# An antibody Fv against the helices of ComFB

The starting design was an antibody Fv set against a mostly helical surface of competence protein ComFB from Bacillaceae.

Target sequence: MTVFNMMEILAKEILDRHWDHLGMPCSCATCRNDVLALLLNALPPRYVSTEKGQMFVKAAALNEQFRVDLLQELYRAARAVAARPSHPLAGENGA

Starting design: VH: EVKLVESGGGLVQPGGSLSLSCAASGFTFSNHWMTWVRQPPGKALEWLALIINLNYGSTTEYSASVKGRFTISRDNSQSILYLQMNALRAEDSATYYCTRADLDDLYLDYWGQGTTLTVSS VL: DIQMTQSPASLSVSVGETVTITCRATKNIGKTLAWYQQKQGRSPQLLVYAADKLADGVPSRFSGSGSGTQFSLRINSLQSEDFGNYYCQHESIQSMTFGGGTKLEIK

The predicted pose of the binder on its target:
């Protein structure tokens, strides 16, 4: 019996799609994971257990307002991580 | 079809103020991110400001050249974008374009015809 | 802010030639770059987005390439309607900076 939160898939897809547009000072795995964690914590979960349930959530994700809300929460999460990174940004080494 | 029509340009003295507006139609205005871009006569395009729409408000970004002097805002019920310009200088003389940013890739897919501002004594 | 440097500033060429215009960013921007055409007296129009994706309705003689800090717009078999100004633009929520432009003139 498998139940999972469909939002983990959708949030990862939108993060990966838009990462370069966010103007992040660092692109390391830690910064990416911090943004993803903040984004997921800001989104209501969408648990599914069937292929039909997955298709309903994917169809709802095509809704323009849902996409706008998701992108705006992504922007908010990215700004929060950029303002308070989990690691030092000094000495730049390429991010 | 998508249409953007700017208005409010004119002649202003240095130090003056002017408000531009952009009437939008043909799309769900409240779901789109909007920008202003200007072009001085014979010169390059310059991005000025971006406004995005959040569920409980709006978030704005500004270029360094206008931050603190210009304010971007929107009226979603009337589908109008605004640019309030204060403390105008001669270098603010330009054609001002209203533009729409693509939600996914942030390119500027629709542009108005522009409205012209001249700042001179 | 990220600066975008275009070259050449102007170019005089004949119909039928192939031209390449370049854009350099001061920081690695991945593929977050768009190209616009602006004909005299008109508003800019999108040609290429995401560095190498052709916008709908744009002739296939236009192509974009590059990533990181170096980008190019190529026009094969130049047509008379292709003369005008060309601009690159950074596709960033925090900085939508344009390049200085390239004027393409008929020789």
């Amino acid at each position: 019996m498998t139940v999972f939160n469909m939002m983990e898939i959708l949030a990862k897809e939108i993060l990966d799609r838009h990462w370069d547009h966010l103007g992040m000072p660092c692109s390391c795995a830690t910064c990416r994971n911090d943004v993803l964690a903040l984004l997921l914590n800001a989104l209501p979960p969408r648990y599914v257990s069937t292929e039909k349930g997955q298709m309903f959530v994917k169809a709802a994700a095509l809704n323009e307002q849902f996409r706008v809300d998701l992108l705006q929460e992504l922007y908010r999460a990215a700004r929060a991580v950029a303002a308070r990174p989990s690691h030092p940004l000094a000495g730049e080494n390429g991010a | 079809e998508v249409k953007l029509v700017e208005s409010g340009g004119g002649l202003v003295q240095p130090g003056g103020s002017l408000s531009l507006s952009c009437a939008a139609s043909g799309f769900t205005f409240s779901n789109h991110w909007m920008t202003w871009v200007r072009q001085p006569p014979g010169k390059a395009l310059e991005w000025l400001a971006l406004i995005i729409n959040l569920n409980y408000g709006s978030t704005t970004e500004y270029s360094a050249s206008v931050k603190g002097r210009f304010t971007i805002s929107r009226d979603n019920s009337q589908s109008i974008l605004y640019l309030q310009m204060n403390a105008l200088r001669a270098e603010d003389s330009a054609t001002y374009y209203c533009t729409r940013a693509d939600l996914d890739d942030l390119y500027l897919d629709y542009w108005g015809q522009g409205t012209t501002l001249t700042v001179s004594s | 802010d990220i600066q975008m440097t275009q070259s050449p500033a102007s170019l005089s060429v004949s119909v039928g030639e192939t031209v390449t215009i370049t854009c350099r960013a001061t920081k690695n921007i991945g593929k977050t770059l768009a190209w616009y055409q602006q004909k005299q007296g008109r508003s800019p129009q999108l040609l290429v987005y995401a560095a190498d994706k052709l916008a709908d309705g744009v002739p296939s003689r236009f192509s974009g390439s590059g990533s990181g800090t170096q980008f190019s717009l190529r026009i094969n078999s130049l047509q008379s309607e292709d003369f005008g100004n060309y601009y690159c633009q950074h596709e960033s929520i925090q900085s939508m900076t344009f390049g200085g432009g390239t004027k393409l003139e008929i020789k």

Numbering runs sequentially along each chain. Binder residues are marked heavy or light, and unmarked residues belong to the target. All structures and effects here were predicted by a model, and none was tested at the bench.

Heavy CDR-H2 lay along the target helix bearing Q72, Y75 and R76, while heavy N31 and heavy L103 rested on V68. In CDR-H3, heavy D104 and heavy D105 formed salt bridges with R67 and R17, respectively. The light chain covered D20, H21 and L22 at the end of another helix. Each mutant was compared with the parent, the best design at that point.

## CDR-H2 and its neighbors along the Q72 helix

The first mutant was heavy N55F + heavy Y56F + light E91D. Heavy N55 had grazed D69 and Q72, heavy Y56 had hydrogen-bonded to R76, and light E91 had brushed H21. In the model it looked like a far worse binder than the parent. No reliable pose emerged, so the cause was unclear, though two adjacent phenylalanines may have suited this polar patch poorly.

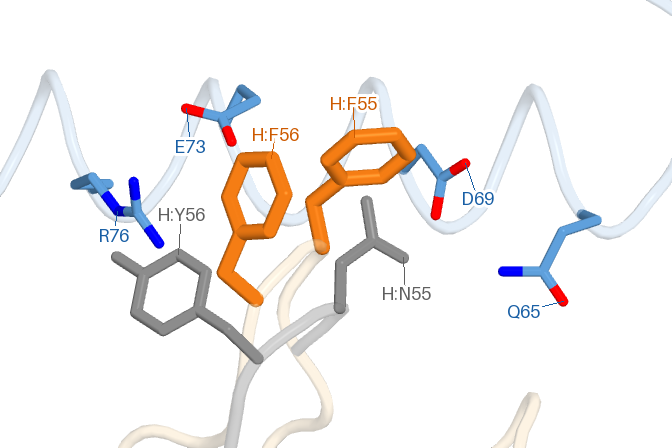
Heavy N55F + heavy Y56F, with old side chains gray, new ones orange, and target Q65, D69, E73 and R76 blue. Here and below, any dashes link polar atoms that lie close in one sampled model; the discussion ignores those that don't recur across predictions.

Heavy N31Y + heavy L54K + heavy L103V changed both residues resting on V68, along with heavy L54, which lay against Q72. The set was predicted to weaken the interaction. The mutant could not be placed with confidence, leaving disturbed packing along the helix as only a guess.

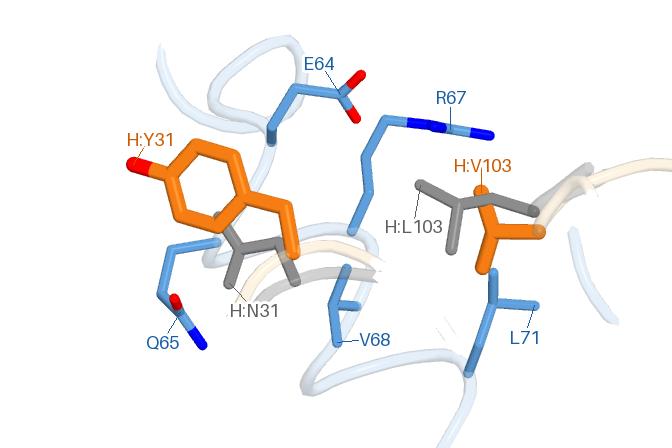
Heavy N31Y + heavy L103V beside target E64, Q65, R67, V68 and L71.

In heavy N53G + light G30L + light T32I, the CDR-H2 asparagine had made a backbone hydrogen bond to Q72. In CDR-L1, light G30 had skimmed D20 and light T32 had covered D20 and H21. This binder was computed to engage far less tightly than the parent. Its pose was uncertain; a looser CDR-H2 or crowding near D20 could have contributed.

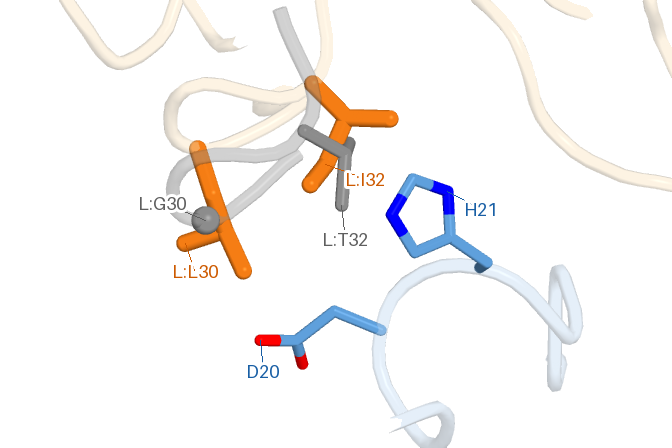
Light T32I + light G30L beside target D20 and H21.

## CDR-H3 at R67 and CDR-H2 at Y75

Heavy I52V + heavy D104R + light T32G altered the isoleucine on Y75, the aspartate that met H18 and paired with R67, and the threonine over D20 and H21. The predicted effect on binding was strongly unfavorable. There was no trustworthy pose, but an arginine facing R67 and R17 would plausibly have turned attraction into repulsion.

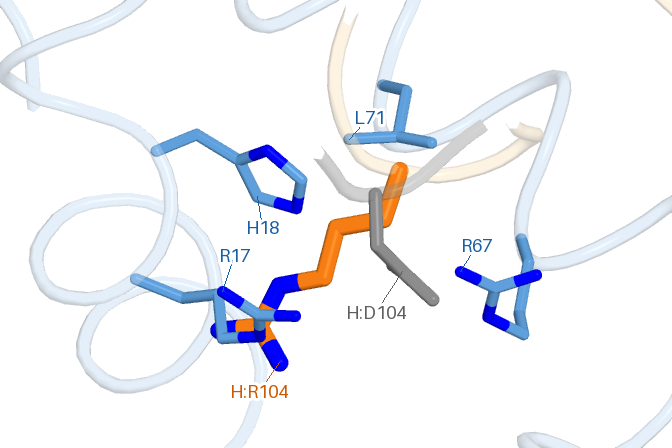
Heavy D104R, laid onto the parent's pose, with target R17, H18, R67 and L71.

Next came heavy G57D + heavy D104E + light S92T. Heavy G57 had lacked a steady contact, heavy D104 had held H18 and R67, and light S92 in CDR-L3 had grazed H21 and G23. Swapping these in gave a stronger predicted binder, which became the parent.

Heavy E104 kept the salt bridge and added hydrogen bonds to H18 and H21, perhaps through its longer reach. Light T92 bonded to the H21 backbone, and the heavy D57 backbone bonded to R76 as heavy Y56 lost its own bond there. Any of the three mutations could have helped.

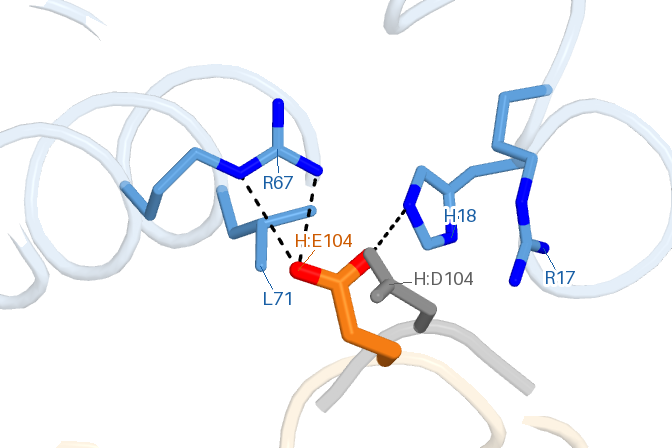
Heavy D104E among target R17, H18, R67 and L71.

Heavy I52R + heavy Y56Q + heavy D102E replaced an isoleucine on Q72 and Y75, a tyrosine on R76, and a CDR-H3 aspartate without a steady partner. The modelled mutant looked like a better binder than the parent and was carried forward. Heavy Q56 took over the packing on Q72 and Y75, while heavy R52 and heavy E102 made no lasting contact. Heavy N55 gained contacts with V68, D69 and Q72, suggesting that the loop as a whole had settled more favorably.

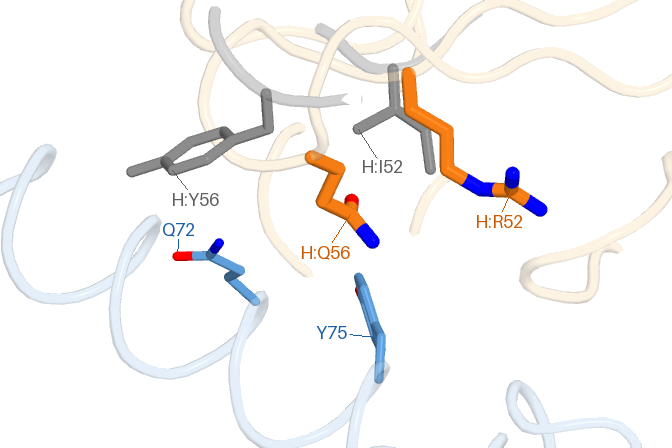
Heavy Y56Q + heavy I52R near target Q72 and Y75, with the old binder laid onto the new pose.

## CDR-H1 and CDR-H3 around E64 and V68

In heavy T28L + heavy E104Q + heavy L106V, the glutamate had formed salt bridges with R17 and R67 and hydrogen bonds with H18. Heavy T28 had only brushed E64, and heavy L106 had brushed Y75. The main finding was a much weaker predicted interaction. No pose was dependable, but glutamine keeps glutamate's size without its charge, making the salt bridges the likeliest loss.

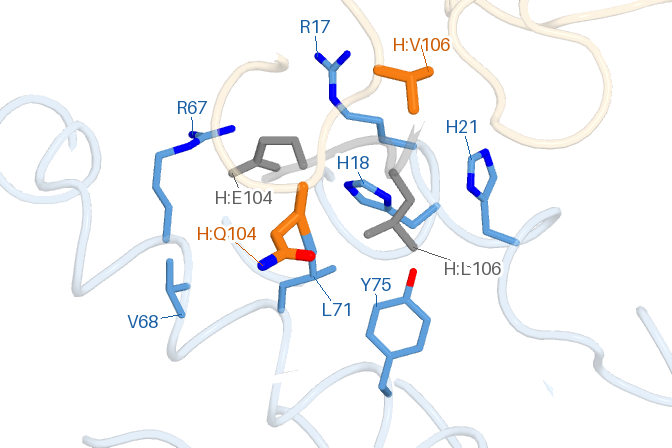
Heavy E104Q + heavy L106V with target R17, H18, H21, R67 and Y75.

Heavy N31Y + heavy L103F + light I29V followed. Heavy N31 had hydrogen-bonded to E64 and Q65 and touched V68, heavy L103 had lain on E64 and V68, and light I29 had skimmed D20. This binder was expected to engage less tightly than the parent. Heavy Y31 kept only the Q65 bond, heavy F103 kept only V68, and heavy E104 lost its backbone bond to H18. The rings may have been too bulky here.

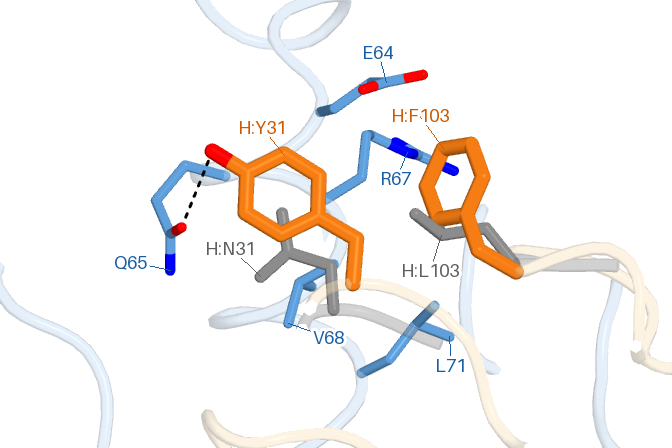
Heavy L103F + heavy N31Y against target E64, Q65, R67, V68 and L71.

Heavy N31F + heavy L103F + light E91V revisited the same two positions over E64 and V68 and removed a glutamate hydrogen-bonded to H21. The computed effect on binding was unfavorable. Both phenylalanines lay against the helix, and light V91 bonded to H21 through its backbone. The added nonpolar contact apparently did not repay the lost side-chain hydrogen bonds.

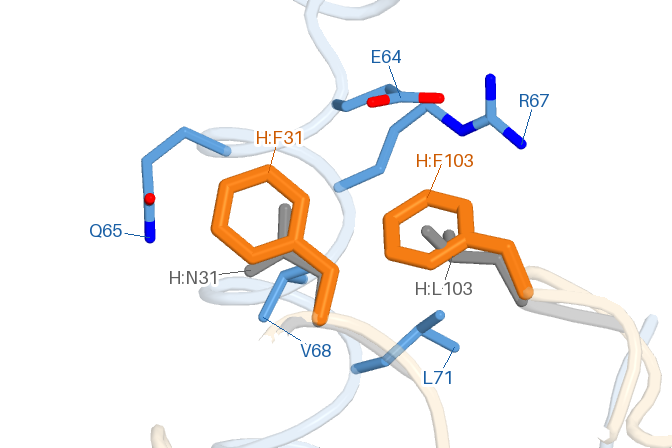
Heavy L103F + heavy N31F against target E64, Q65, R67, V68 and L71.

## CDR-L3 between G23 and R79

In heavy W33F + light L33V + light Q94M, the CDR-H1 tryptophan had rested on Y75, the CDR-L1 leucine had made no steady contact, and the CDR-L3 glutamine had hydrogen-bonded to R79. These swaps left a far stronger predicted binder, the new parent.

Heavy F33 stayed on Y75, and light M94 lay against G23 and R79, where a flexible nonpolar chain could suit the arginine's aliphatic stem. Heavy N53 bonded to Q72, and heavy R52 met R79 despite their like charges. The contributions of the three mutations could not be separated.

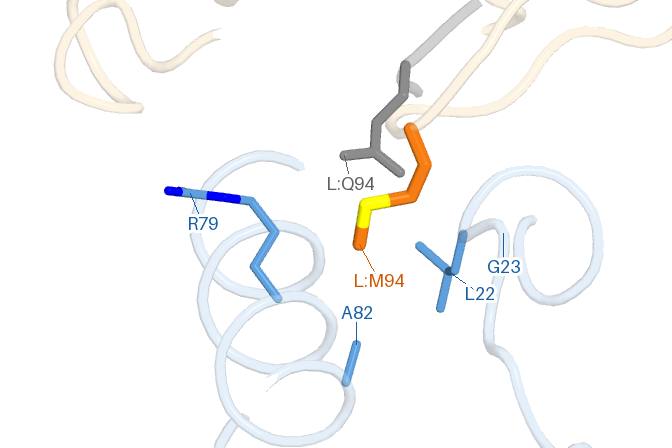
Light Q94M among target L22, G23, R79 and A82.

Light K27N + light I29M + light I93V changed two peripheral residues, near M24 and P25 and near D20, and one central one. Light I93 had made a backbone-to-backbone bond with H21 and nestled against L22, Y75 and R79. In the prediction this looked like a far worse binder. Light V93 kept everything but R79, which heavy R52 also lost, and light N27 lost touch with the target. Valine may have underfilled the space between the helices.

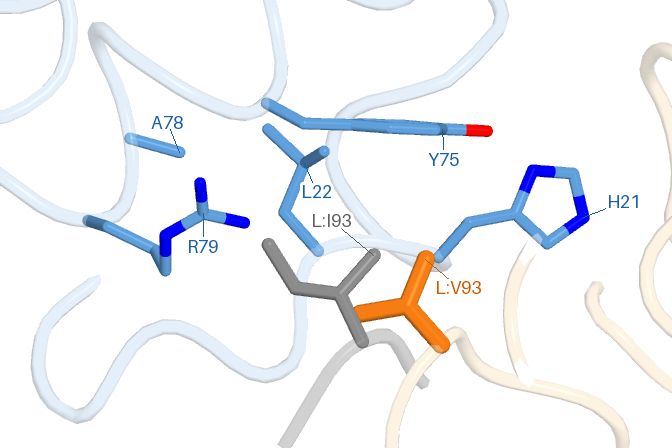
Light I93V among target H21, L22, Y75, A78 and R79.

Heavy D105Y + light G30N + light M94Y replaced an aspartate on H21, a glycine grazing D20, and the methionine on G23 and R79. Together they sharply weakened the modelled interaction. Heavy Y105 lay on R17 instead of H21, light N30 met D20, and light Y94 only skimmed L22, R79 and A82. A rigid ring probably could not settle where methionine had.

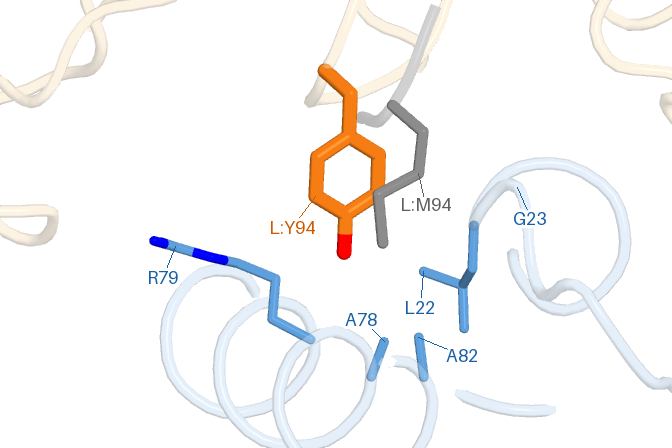
Light M94Y beside target L22, G23, A78, R79 and A82.

## CDR-H2 across Q72, R76 and R79

In heavy R52M + heavy D57G + heavy A101T, the arginine had leaned on R79, the aspartate had paired with R76, and the CDR-H3 alanine had no steady partner. The binder was predicted to engage far less tightly than the parent. The pose shifted, with heavy M52 on Q72 and Y75, heavy G57 holding R76 by its backbone alone, and heavy T101 still out of contact. Losing the salt bridge may have outweighed any relief of repulsion at R79.

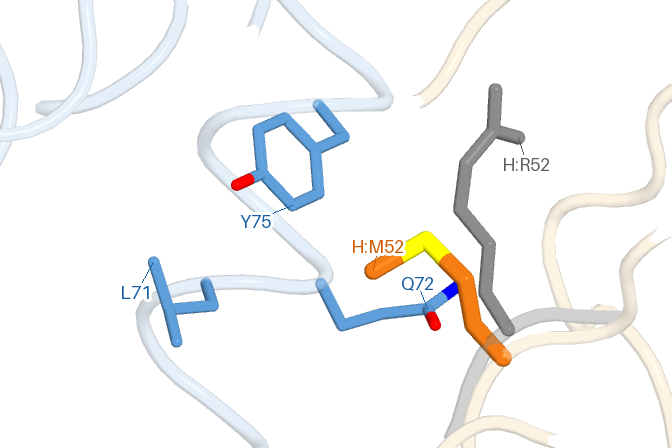
Heavy R52M near target L71, Q72 and Y75, with the old binder laid onto the new pose.

Heavy Q56R + heavy L106W + light G30S changed a glutamine hydrogen-bonded to Q72 and R79, a leucine on H21, and the glycine by D20. The computed effect on binding was very unfavorable. Heavy W106 spread over H18, H21 and L71 and light S30 touched D20, but heavy R56 found no stable partner. It may have been repelled by R76 and R79.

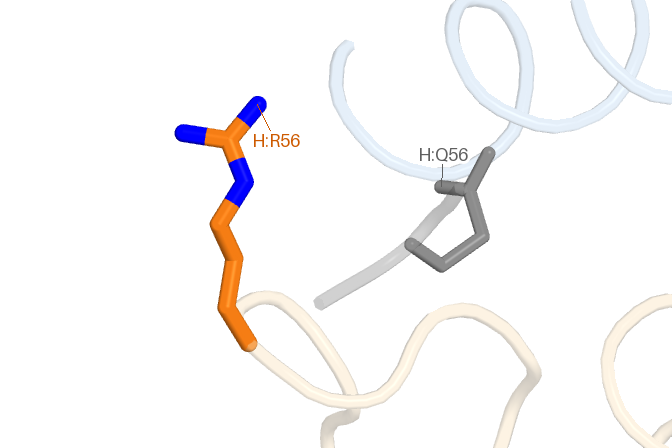
Heavy Q56R, with the old binder laid onto the new pose and no target residue near enough to draw.

Heavy F33W + heavy N55Y + light N28Y came next. Heavy F33 had sat on Y75, heavy N55 had touched Q72 and bonded to R76 through backbone and side chain, and light N28 had brushed D20. The model made this look like a far worse binder. Heavy W33 and light Y28 kept the same partners, but heavy Y55 left R76 for Q65, V68 and Q72. Heavy N53 and heavy Q56 each lost a bond to Q72, suggesting a disrupted polar network.

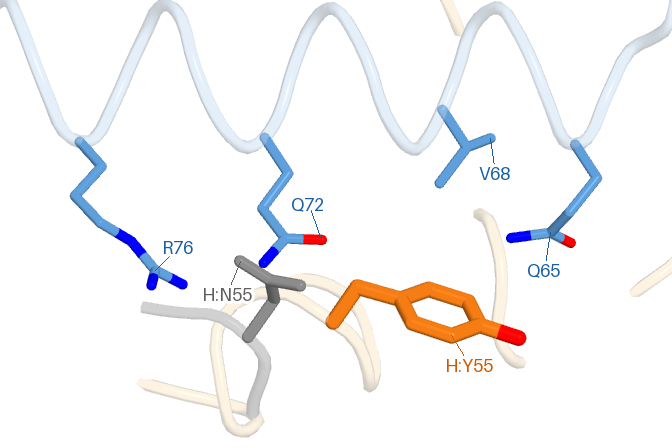
Heavy N55Y beside target Q65, V68, Q72 and R76.

Heavy N53Q + heavy N55L + light I93T altered the asparagines bonded to Q72 and R76, and the isoleucine against L22, Y75 and R79. The predicted interaction weakened greatly. Heavy Q53 merely grazed Y75, and heavy L55 lacked the side-chain bond to R76. Light T93 bonded to the L22 backbone but, of the old packing, kept only Y75. Polarity seemed misplaced in both loops.

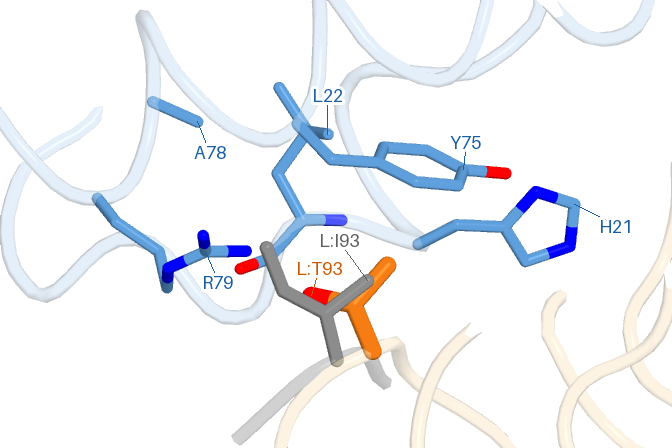
Light I93T among target H21, L22, Y75, A78 and R79.

## The heavy loops and the CDR-L1 rim

In heavy F33I + heavy E104L + light N28D, the phenylalanine had touched Y75, the glutamate had engaged H18, R67 and L71, and the asparagine had skimmed D20. This binder was computed to hold the target less tightly than the parent. Heavy L104 made backbone bonds to H18 and H21 but no salt bridge, heavy I33 scarcely reached Y75, and light D28 lost contact. The missing charge and ring probably both mattered.

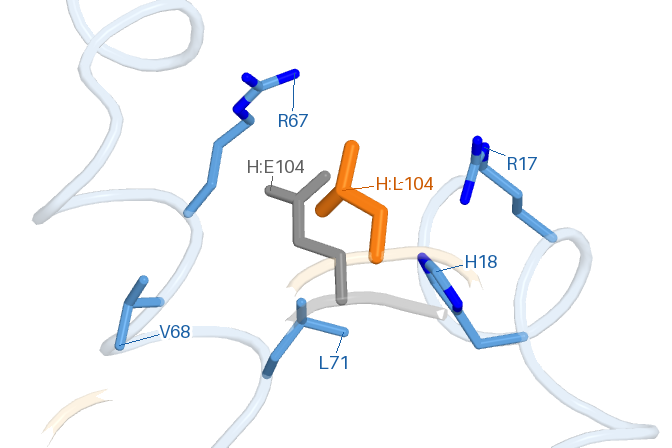
Heavy E104L with target R17, H18, R67, V68 and L71.

Heavy Q56Y + light K27N + light N28D replaced the glutamine bonded to Q72 and R79, plus two rim residues that had brushed M24, P25 and D20. The predicted effect on binding was unfavorable. Heavy Y56 lay on Y75 and R76 without hydrogen bonds, and neither new light residue held a contact. Tyrosine's packing seemed a poor substitute for glutamine's bonds.

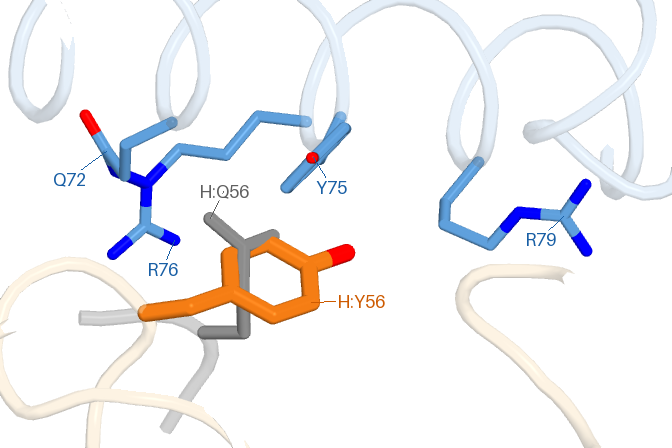
Heavy Q56Y beside target Q72, Y75, R76 and R79.

## The whole interface

The best design carried heavy W33F + heavy I52R + heavy Y56Q + heavy G57D + heavy D102E + heavy D104E + light L33V + light S92T + light Q94M. It was predicted to bind far better than the start, with a confidently modelled interface.

Final design: VH: EVKLVESGGGLVQPGGSLSLSCAASGFTFSNHFMTWVRQPPGKALEWLALIRNLNQDSTTEYSASVKGRFTISRDNSQSILYLQMNALRAEDSATYYCTRAELEDLYLDYWGQGTTLTVSS VL: DIQMTQSPASLSVSVGETVTITCRATKNIGKTVAWYQQKQGRSPQLLVYAADKLADGVPSRFSGSGSGTQFSLRINSLQSEDFGNYYCQHETIMSMTFGGGTKLEIK

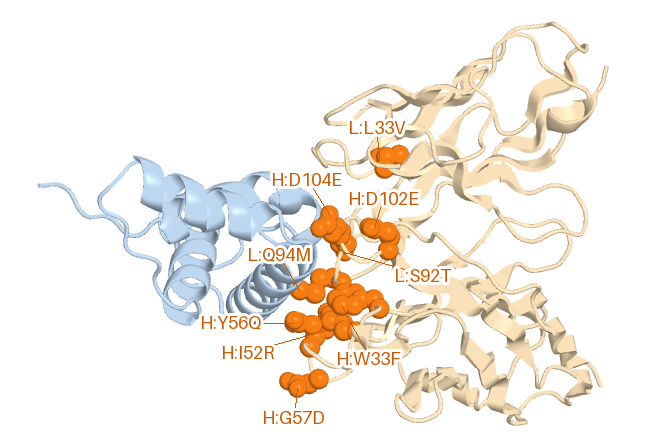
The final complex, with the target pale blue, the binder pale orange, and side chains that differ from the start as orange spheres.

The predictions favored an acid at heavy 104 facing R67, with glutamate in the best design. They also favored a polar CDR-H2, in which heavy N53, heavy N55 and heavy Q56 hydrogen-bonded along Q72, R76 and R79, and heavy D57 paired with R76. Nonpolar contact came from heavy F33 on Y75, light I93 between L22, Y75 and R79, and light M94 over G23 and R79. Heavy D105, heavy L106, light T32 and light T92 surrounded H21.

Because mutations always came in groups, these preferences remained inferences. The predictions disfavored designs that neutralized or reversed the charge at heavy 104, put arginine at heavy 56, or made heavy 55 aromatic or hydrophobic. They likewise went against rings at heavy 31 and heavy 103 together, a smaller side chain at light 93, and tyrosine at light 94.